# Fitting a nanobody to a fungal SAP domain-containing protein

How does a binder settle onto a surface where charged and oily groups lie side by side? This site, on a SAP domain-containing protein from Dothideomycetes, mixes lysine, arginine and aspartate with prolines and nonpolar helix faces. Covering a charge strips away its water, so a binder must offer polar partners while also fitting the hydrophobic patches.

The target sequence is: MAPTPSTTPSKTTNTTPKVPASSAASPGKEEIKDRLNRQENRTKAVNTNNIARVTNSQLTSADEKLQPLYSLKTNRPLDNFPPTAKNISRLSDIQLDAMLSGLEADRTGSKEQKVERLRMHLGLKPNPP

The starting nanobody is: QVQLVETGGGLVQPGGSLRLSCAASGFTFSEYSFGWARQVPGKGLEWVSYIDIESDEFYQDSVKGRFTISRDNAKSTVYLQMNSLKPEDTAVYYCATGLNFATGNDATASWGQGTQVTVSS

Predicted complex (target, then binder):
Amino acid sequence: MAPTPSTTPSKTTNTTPKVPASSAASPGKEEIKDRLNRQENRTKAVNTNNIARVTNSQLTSADEKLQPLYSLKTNRPLDNFPPTAKNISRLSDIQLDAMLSGLEADRTGSKEQKVERLRMHLGLKPNPP
Amino acid sequence: QVQLVETGGGLVQPGGSLRLSCAASGFTFSEYSFGWARQVPGKGLEWVSYIDIESDEFYQDSVKGRFTISRDNAKSTVYLQMNSLKPEDTAVYYCATGLNFATGNDATASWGQGTQVTVSS
Repeated sequence: MAPTPSTTPSKTTNTTPKVPASSAASPGKEEIKDRLNRQENRTKAVNTNNIARVTNSQLTSADEKLQPLYSLKTNRPLDNFPPTAKNISRLSDIQLDAMLSGLEADRTGSKEQKVERLRMHLGLKPNPP
Repeated sequence: QVQLVETGGGLVQPGGSLRLSCAASGFTFSEYSFGWARQVPGKGLEWVSYIDIESDEFYQDSVKGRFTISRDNAKSTVYLQMNSLKPEDTAVYYCATGLNFATGNDATASWGQGTQVTVSS
């Protein structure tokens, strides 16, 4: 029987322990190390994504291979990253939401709005309506 | 040699509940994201739910509020709790993980053999 993760796992903005739980002690050595690791991962991913965005902005065809973006959460390539700009419109809502979440980007709106938001993060020009 | 084995399917009346399990082996479970997809008769394969390595949960609109995905890293198992089931939820349900993070849609995810869920009065 799986434990009940319904106690607000990743959905509560729990990116840093700003307020300890009422029963929690001060952050320990391991908690501080974990926070530093997450910050380092985020910084590396931001730098990687800035470079990728510049490379992608220079593409002239939707059939050219995209430089992948990395998750700000993990500093690893985004899951199910589309190989070309042509493939972006074929992503499902779940795939778009997961990618936008990994980029710490807004996940609201229609599928079309999410596609344009992802294109902006990739460094691509907006699709005409 | 990644292996995913789904269990928990069956026949249930509308409004009923089922809990699917996906037991994973052959890899470091905590480093992977997982999803549930389903094959509805007469339609293609569609994603139902997804859970990443930080346990962020994602759902298709038609199942939000009724289905809950979860993971237990200690047991190397992913779950899909399905409540308030409707006949349109009838499908073969597959557990999947994306092992090739950098390749995008060309990556071959690892899939289980599937478990049948039938919602019928």

All structures and binding outcomes here are computed, and experiments could tell a different story. Residues are numbered sequentially along each chain, without an antibody numbering scheme.

The nanobody has three binding loops, CDR1 to CDR3. Initially, its Asp52 and Asp56 form salt bridges with target Lys73, its Ser33 and Tyr50 hydrogen-bond to target Asp79, and its Tyr50 and Phe58 lie against the target helix around Ala98. Each variant is made from the current lead, the best design so far, and compared with it. All mutations are in the binder.

Variant 1. Asp56→His, in CDR2, is predicted to impair binding. Aspartate pairs with target Lys73, whereas the histidine variant has no reliably placed pose. The likely cost is the loss of negative charge, since histidine is mostly neutral.

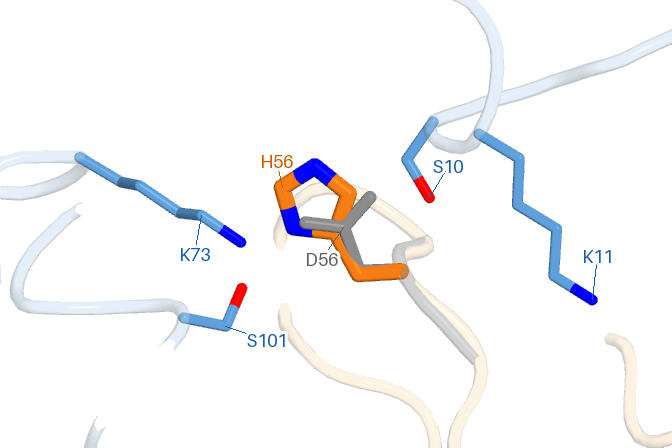
Asp56→His laid onto the earlier pose, with the old side chain gray, the new one orange, and target residues including Lys73 and Ser101 blue. Each close-up shows one of several predicted models, with close polar atoms joined by dashes; the description keeps to bonds found in a majority of the models.

Variant 2. Ile53→Gln in CDR2 and Thr108→Gly in CDR3 together come out ahead in the prediction. Glutamine rests against target Thr74 as isoleucine did, and position 108 has no lasting contact before or after. The pose shifts, but these contacts do not explain the gain. Both mutations enter the current lead.

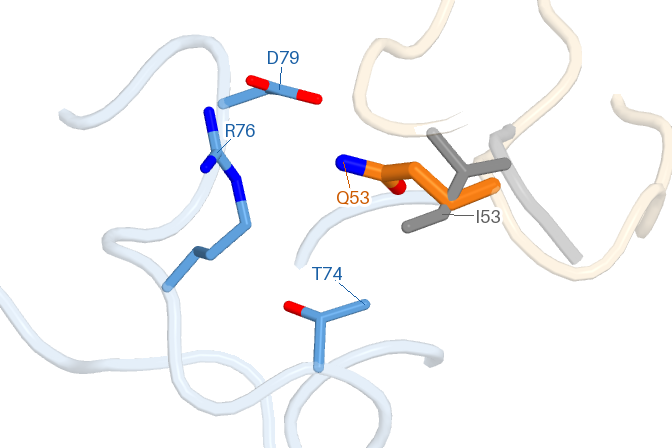
Ile53→Gln beside target Thr74, Arg76 and Asp79.

Variant 3. Tyr50→Lys and Asp56→Gly, both in CDR2, are predicted to impair binding severely. Tyrosine hydrogen-bonds to target Asp79 and covers Ile94 and Ala98, while aspartate pairs with target Lys73. With both replaced, no convincing pose emerges. Lost packing and lost charge pairing may both contribute.

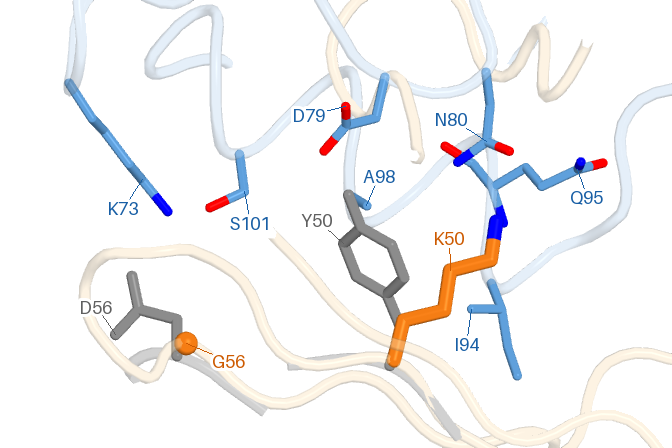
Tyr50→Lys and Asp56→Gly laid onto the earlier pose, near target Lys73, Asp79, Ile94 and Ala98.

Variant 4. The CDR2 combination Tyr50→Leu, Asp52→Tyr and Tyr59→Leu falls far behind in the prediction, with its placement uncertain. Leucine cannot make Tyr50's hydrogen bond to target Asp79, and tyrosine cannot make Asp52's salt bridge to target Lys73. These losses plausibly matter more than that of Tyr59, which only grazes target Ile94.

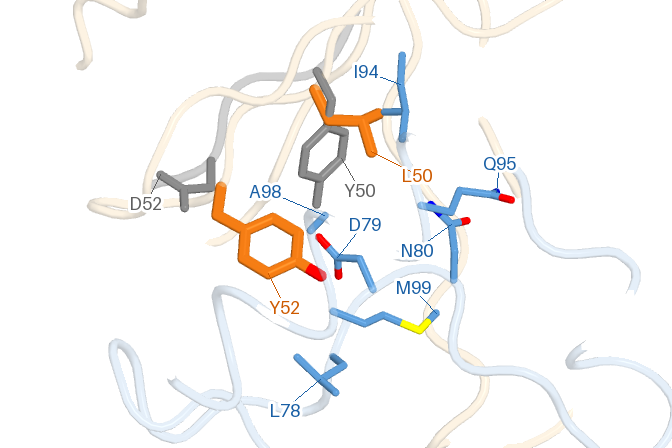
Tyr50→Leu and Asp52→Tyr with target Asp79, Ile94 and Ala98.

Variant 5. Gln53→Ile, a return to the starting residue, is predicted to impair binding. Contact with target Thr74 persists, but the pose shifts: binder Tyr50 leaves target Ile94, and binder Phe101 leaves target Pro82 and Pro83. This isolates a benefit of glutamine over isoleucine, perhaps through how the rest of the binder sits. Gln53 stays.

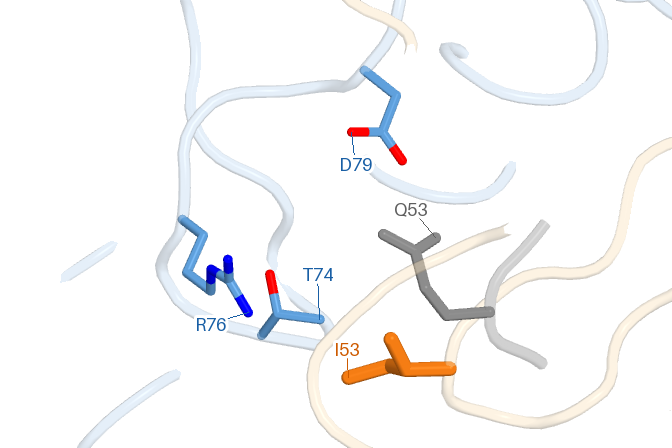
Gln53→Ile beside target Thr74, Arg76 and Asp79.

Variant 6. Glu57→Ser, in CDR2, leaves predicted binding about the same. Neither side chain holds a steady contact, which may explain the tolerance, although binder Phe58 slips off target Arg107 as the pose moves. The current lead is unchanged.

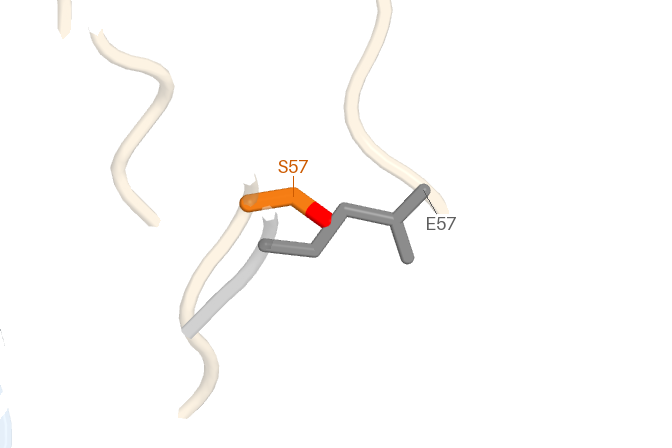
Glu57→Ser, with no target residue close enough to draw.

Variant 7. Leu99→Phe, Asn100→Thr and Phe101→Tyr, all in CDR3, come out roughly level in the prediction. Position 99 trades a backbone hydrogen bond with target Asn80 for packing against it, and position 100 brushes target Asp79 instead of Asn80. The ring at 101 moves from target Pro82, Pro83, Asn87 and Leu91 to Pro77, and binder Gln53 loses target Thr74. Gains and losses may cancel, and the variant is not kept.

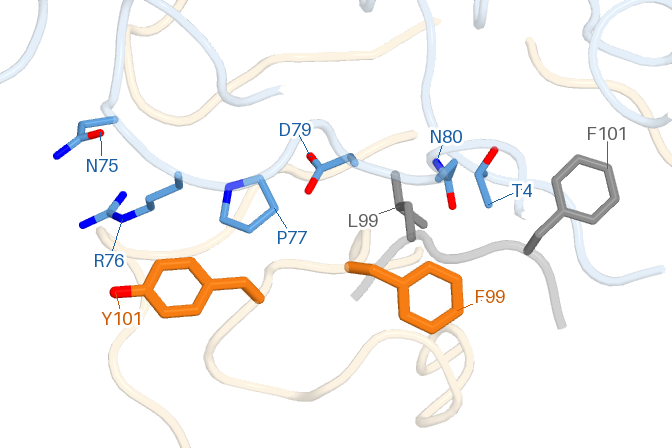
Phe101→Tyr and Leu99→Phe near target Pro77, Asp79 and Asn80, with the old binder laid onto the new pose.

Variant 8. Asp56→Val is predicted to impair binding sharply. The salt bridge to target Lys73 is no longer possible, and no dependable pose remains. As with histidine, only one residue changes, which strengthens the inference that this position needs its negative charge.

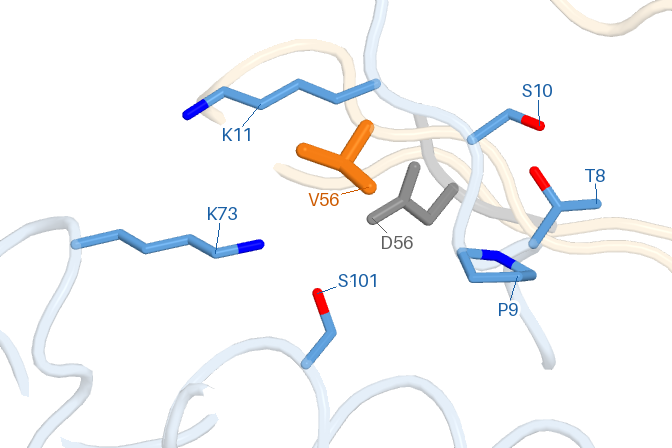
Asp56→Val with target Ser10, Lys11, Lys73 and Ser101.

Variant 9. Asn100→Thr, now alone, is predicted to improve binding. Both residues merely skim target Asn80, and the shifted pose loses binder Phe58's contact with target Arg107, so the contacts offer no clear reason. Branched threonine might favor a useful CDR3 shape. Thr100 joins the current lead.

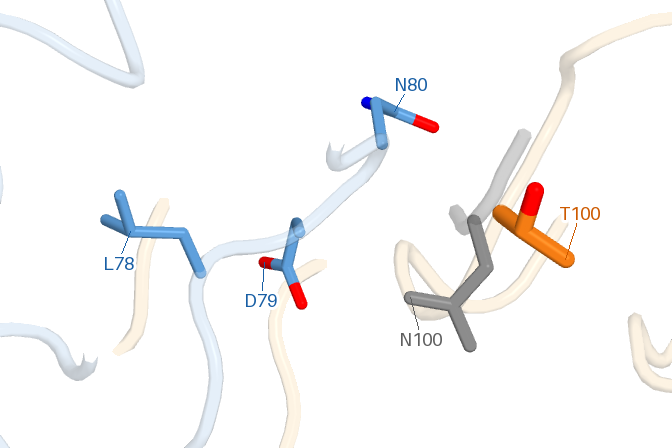
Asn100→Thr beside target Leu78, Asp79 and Asn80.

Variant 10. Asp56→Leu with Thr100→Lys comes out far behind in the prediction. Leucine is close to aspartate in size but cannot pair with target Lys73, and lysine adds positive charge where threonine lightly met target Asn80. The binder cannot be placed with confidence. Earlier results suggest that losing Asp56 could be enough to cause this.

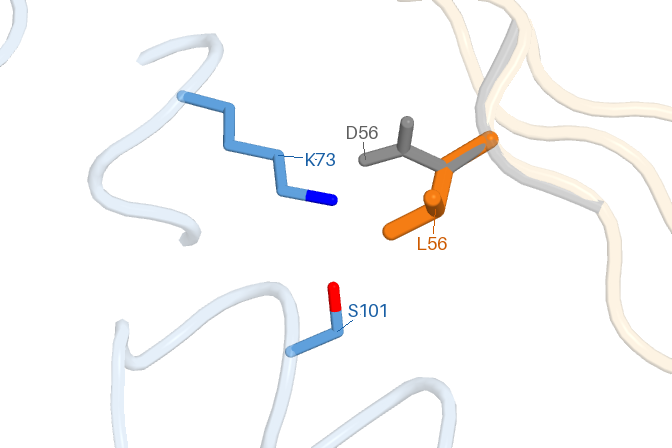
Asp56→Leu laid onto the earlier pose, near target Lys73 and Ser101.

Variant 11. Ser33→Arg in CDR1 and Tyr50→His in CDR2 are predicted to impair binding greatly. Both original residues hydrogen-bond to target Asp79, and the variant finds no clear pose. Arginine might seem a natural partner for aspartate, but it may be too long here, while histidine offers less surface to target Ile94 and Ala98.

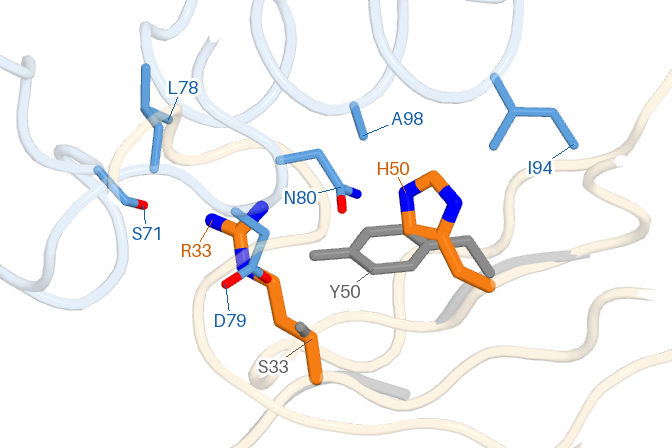
Tyr50→His and Ser33→Arg laid onto the earlier pose, near target Asp79, Ile94 and Ala98.

Variant 12. Gln53→Val makes little difference to predicted binding. Valine also lies against target Thr74, and the adjusted pose brings binder Phe58 onto target Arg107 and binder Phe101 onto target Arg90. Since valine is tolerated where isoleucine fell behind, albeit in an earlier lead, fit may matter more than polarity. The current lead keeps glutamine.

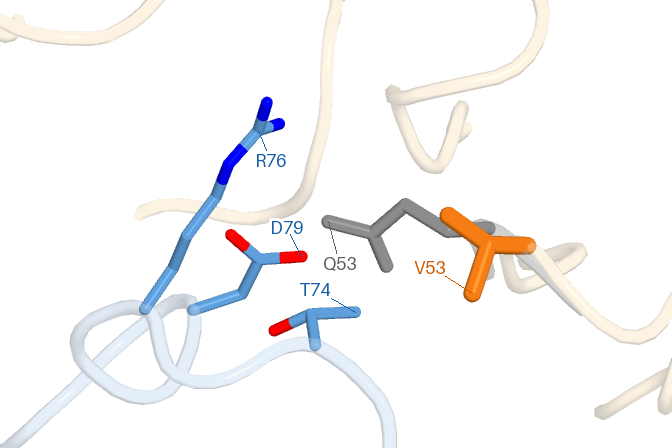
Gln53→Val beside target Thr74, Arg76 and Asp79.

Variant 13. Asp56→Ser with Leu99→Glu lands far behind in the prediction. The binder adopts a different pose, in which Ser56 has no stable partner and Glu99 pairs with target Arg42, whereas leucine lightly touched target Asp79 and Asn80. The new salt bridge apparently cannot make up for losing the arrangement around target Lys73.

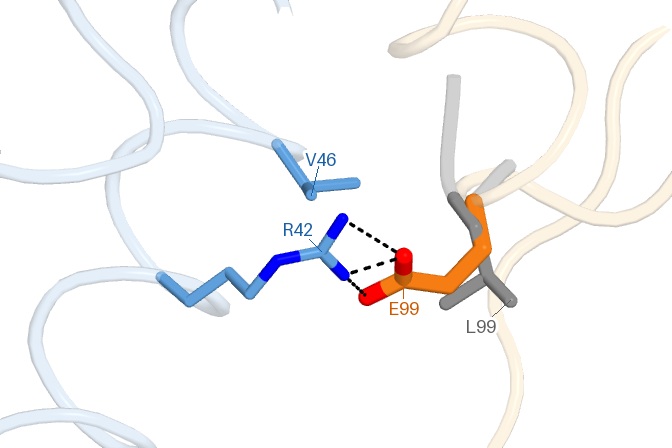
Leu99→Glu near target Arg42 and Val46, with the old binder laid onto the new pose.

Variant 14. Gly98→His, in CDR3, comes out ahead in the prediction. Glycine grazes target Asp79 and Asn80, while histidine makes no persistent contact. In the shifted pose, however, binder Leu99 settles against target Asp79 and binder Phe101 reaches target Arg90. The benefit looks indirect, perhaps because replacing flexible glycine restrains the loop. His98 is carried forward.

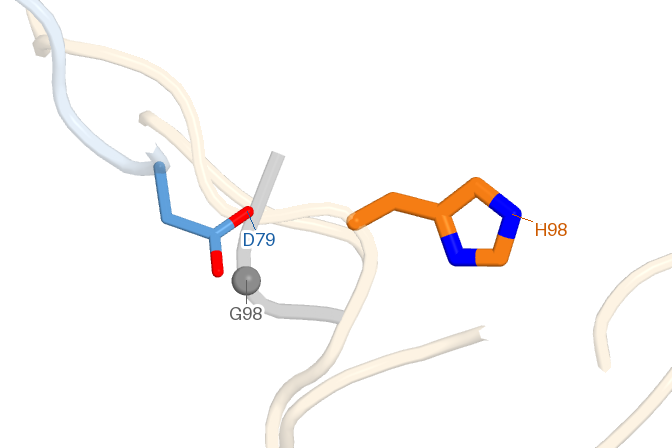
Gly98→His with target Asp79.

Variant 15. Tyr50→His, Phe58→Leu and Phe101→Arg are predicted to impair binding heavily. In the current lead, the two CDR2 rings cover the target helix around Ile94 and Ala98, and the CDR3 ring covers the patch around target Pro82 and Leu91. The variant has no trustworthy pose, probably because smaller or charged side chains match these surfaces poorly. No single mutation can be blamed.

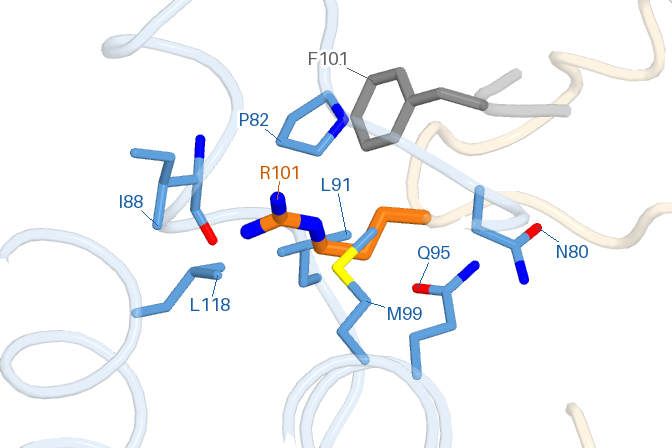
Phe101→Arg laid onto the earlier pose, near target Asn80, Pro82 and Leu91.

Variant 16. Tyr32→Phe and Ser33→Asn in CDR1, with Tyr59→Asn in CDR2, come out far behind in the prediction. Position 32 still lacks a steady partner, Asn33 keeps the hydrogen bond to target Asp79 and adds packing, and position 59 still brushes target Ile94. Elsewhere, binder Phe58 loses target Ile94 and binder Phe101 loses target Arg90. These modest changes do not fully explain so large a drop.

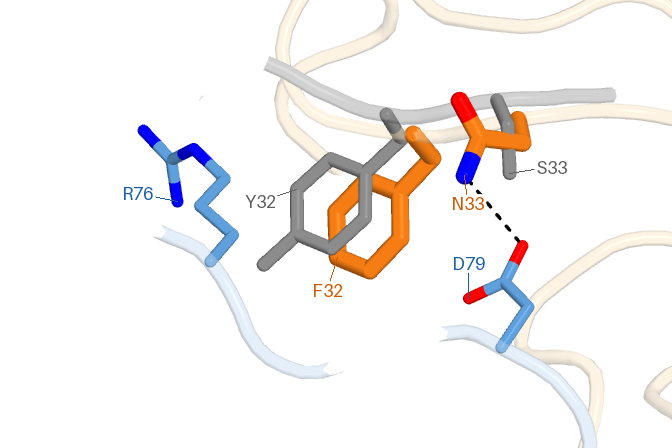
Ser33→Asn and Tyr32→Phe beside target Arg76 and Asp79.

Variant 17. Glu57→Ser in CDR2, with Leu99→Phe and Gly104→Asp in CDR3, is predicted to improve binding. Asp104 forms a salt bridge with target Arg90, where glycine had no regular contact. Phe99 lies against target Asp79 and Asn80, giving up leucine's backbone hydrogen bond, and position 57 stays unengaged. Binder Phe101 gains target Phe81, while binder Phe58 loses target Ile94. The new charge pair and broader CDR3 packing are both plausible causes, and all three mutations are kept.

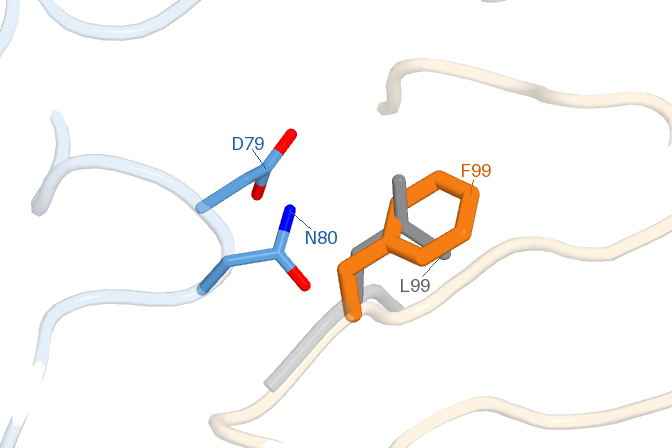
Leu99→Phe beside target Asp79 and Asn80.

Variant 18. Tyr32→His, Phe58→Glu and Phe101→Tyr, one in each loop, fall far behind in the prediction, leaving no well-defined pose. Tyr32 only skims target Arg76, but both phenylalanines pack extensively. Glutamate at 58 would put negative charge near target Asp97, a likely penalty. Tyrosine at 101 was tolerated in variant 7, though in a different location, so its share is unclear.

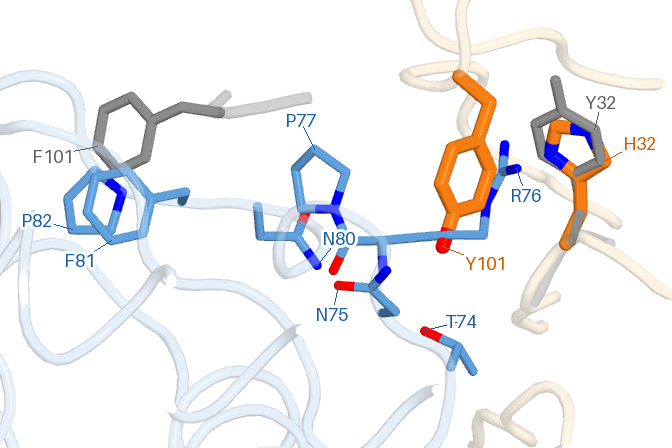
Phe101→Tyr and Tyr32→His laid onto the earlier pose, near target Arg76, Asn80, Phe81 and Pro82.

The best design overall is variant 17, which comes out far ahead of the start in the prediction and has a confidently modelled interface. It carries Ile53→Gln, Glu57→Ser, Gly98→His, Leu99→Phe, Asn100→Thr, Gly104→Asp and Thr108→Gly.

Its sequence is: QVQLVETGGGLVQPGGSLRLSCAASGFTFSEYSFGWARQVPGKGLEWVSYIDQESDSFYQDSVKGRFTISRDNAKSTVYLQMNSLKPEDTAVYYCATHFTFATDNDAGASWGQGTQVTVSS

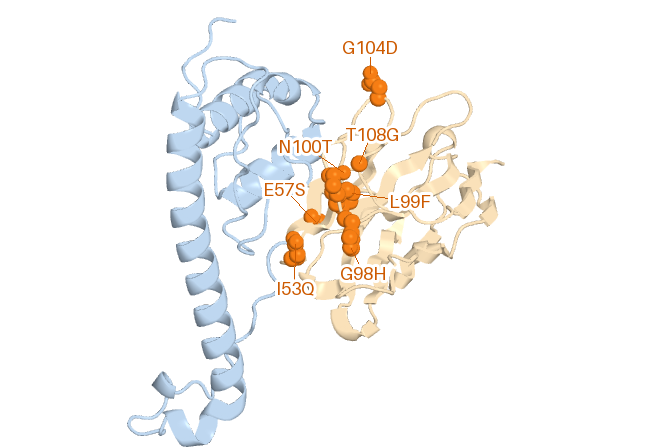
The final complex, with the target pale blue, the binder pale orange, and side chains that differ from the start as orange spheres.

For this target, the predictions favor acidic side chains facing its positive charges. The clearest case is binder Asp56, which shares target Lys73 with binder Asp52. In the final model, binder Glu31 and Asp104 also pair with target Arg76 and Arg90, respectively, though neither is tested alone.

They also favor hydroxyl groups at binder Ser33 and Tyr50 for target Asp79, and aromatic rings for packing: Tyr50 and Phe58 on the target helix around Ala98, and Phe101 on the target's Pro82 and Pro83. That evidence comes from combined mutations. Single mutations support binder Gln53, His98 and Thr100, which seem to help by positioning other residues.

The changes to avoid are removing the charge at binder position 56, replacing those rings with smaller or charged groups, and possibly enlarging Ser33. A new contact is most promising when the binder can make it while keeping its existing charge pairs and most of its aromatic packing.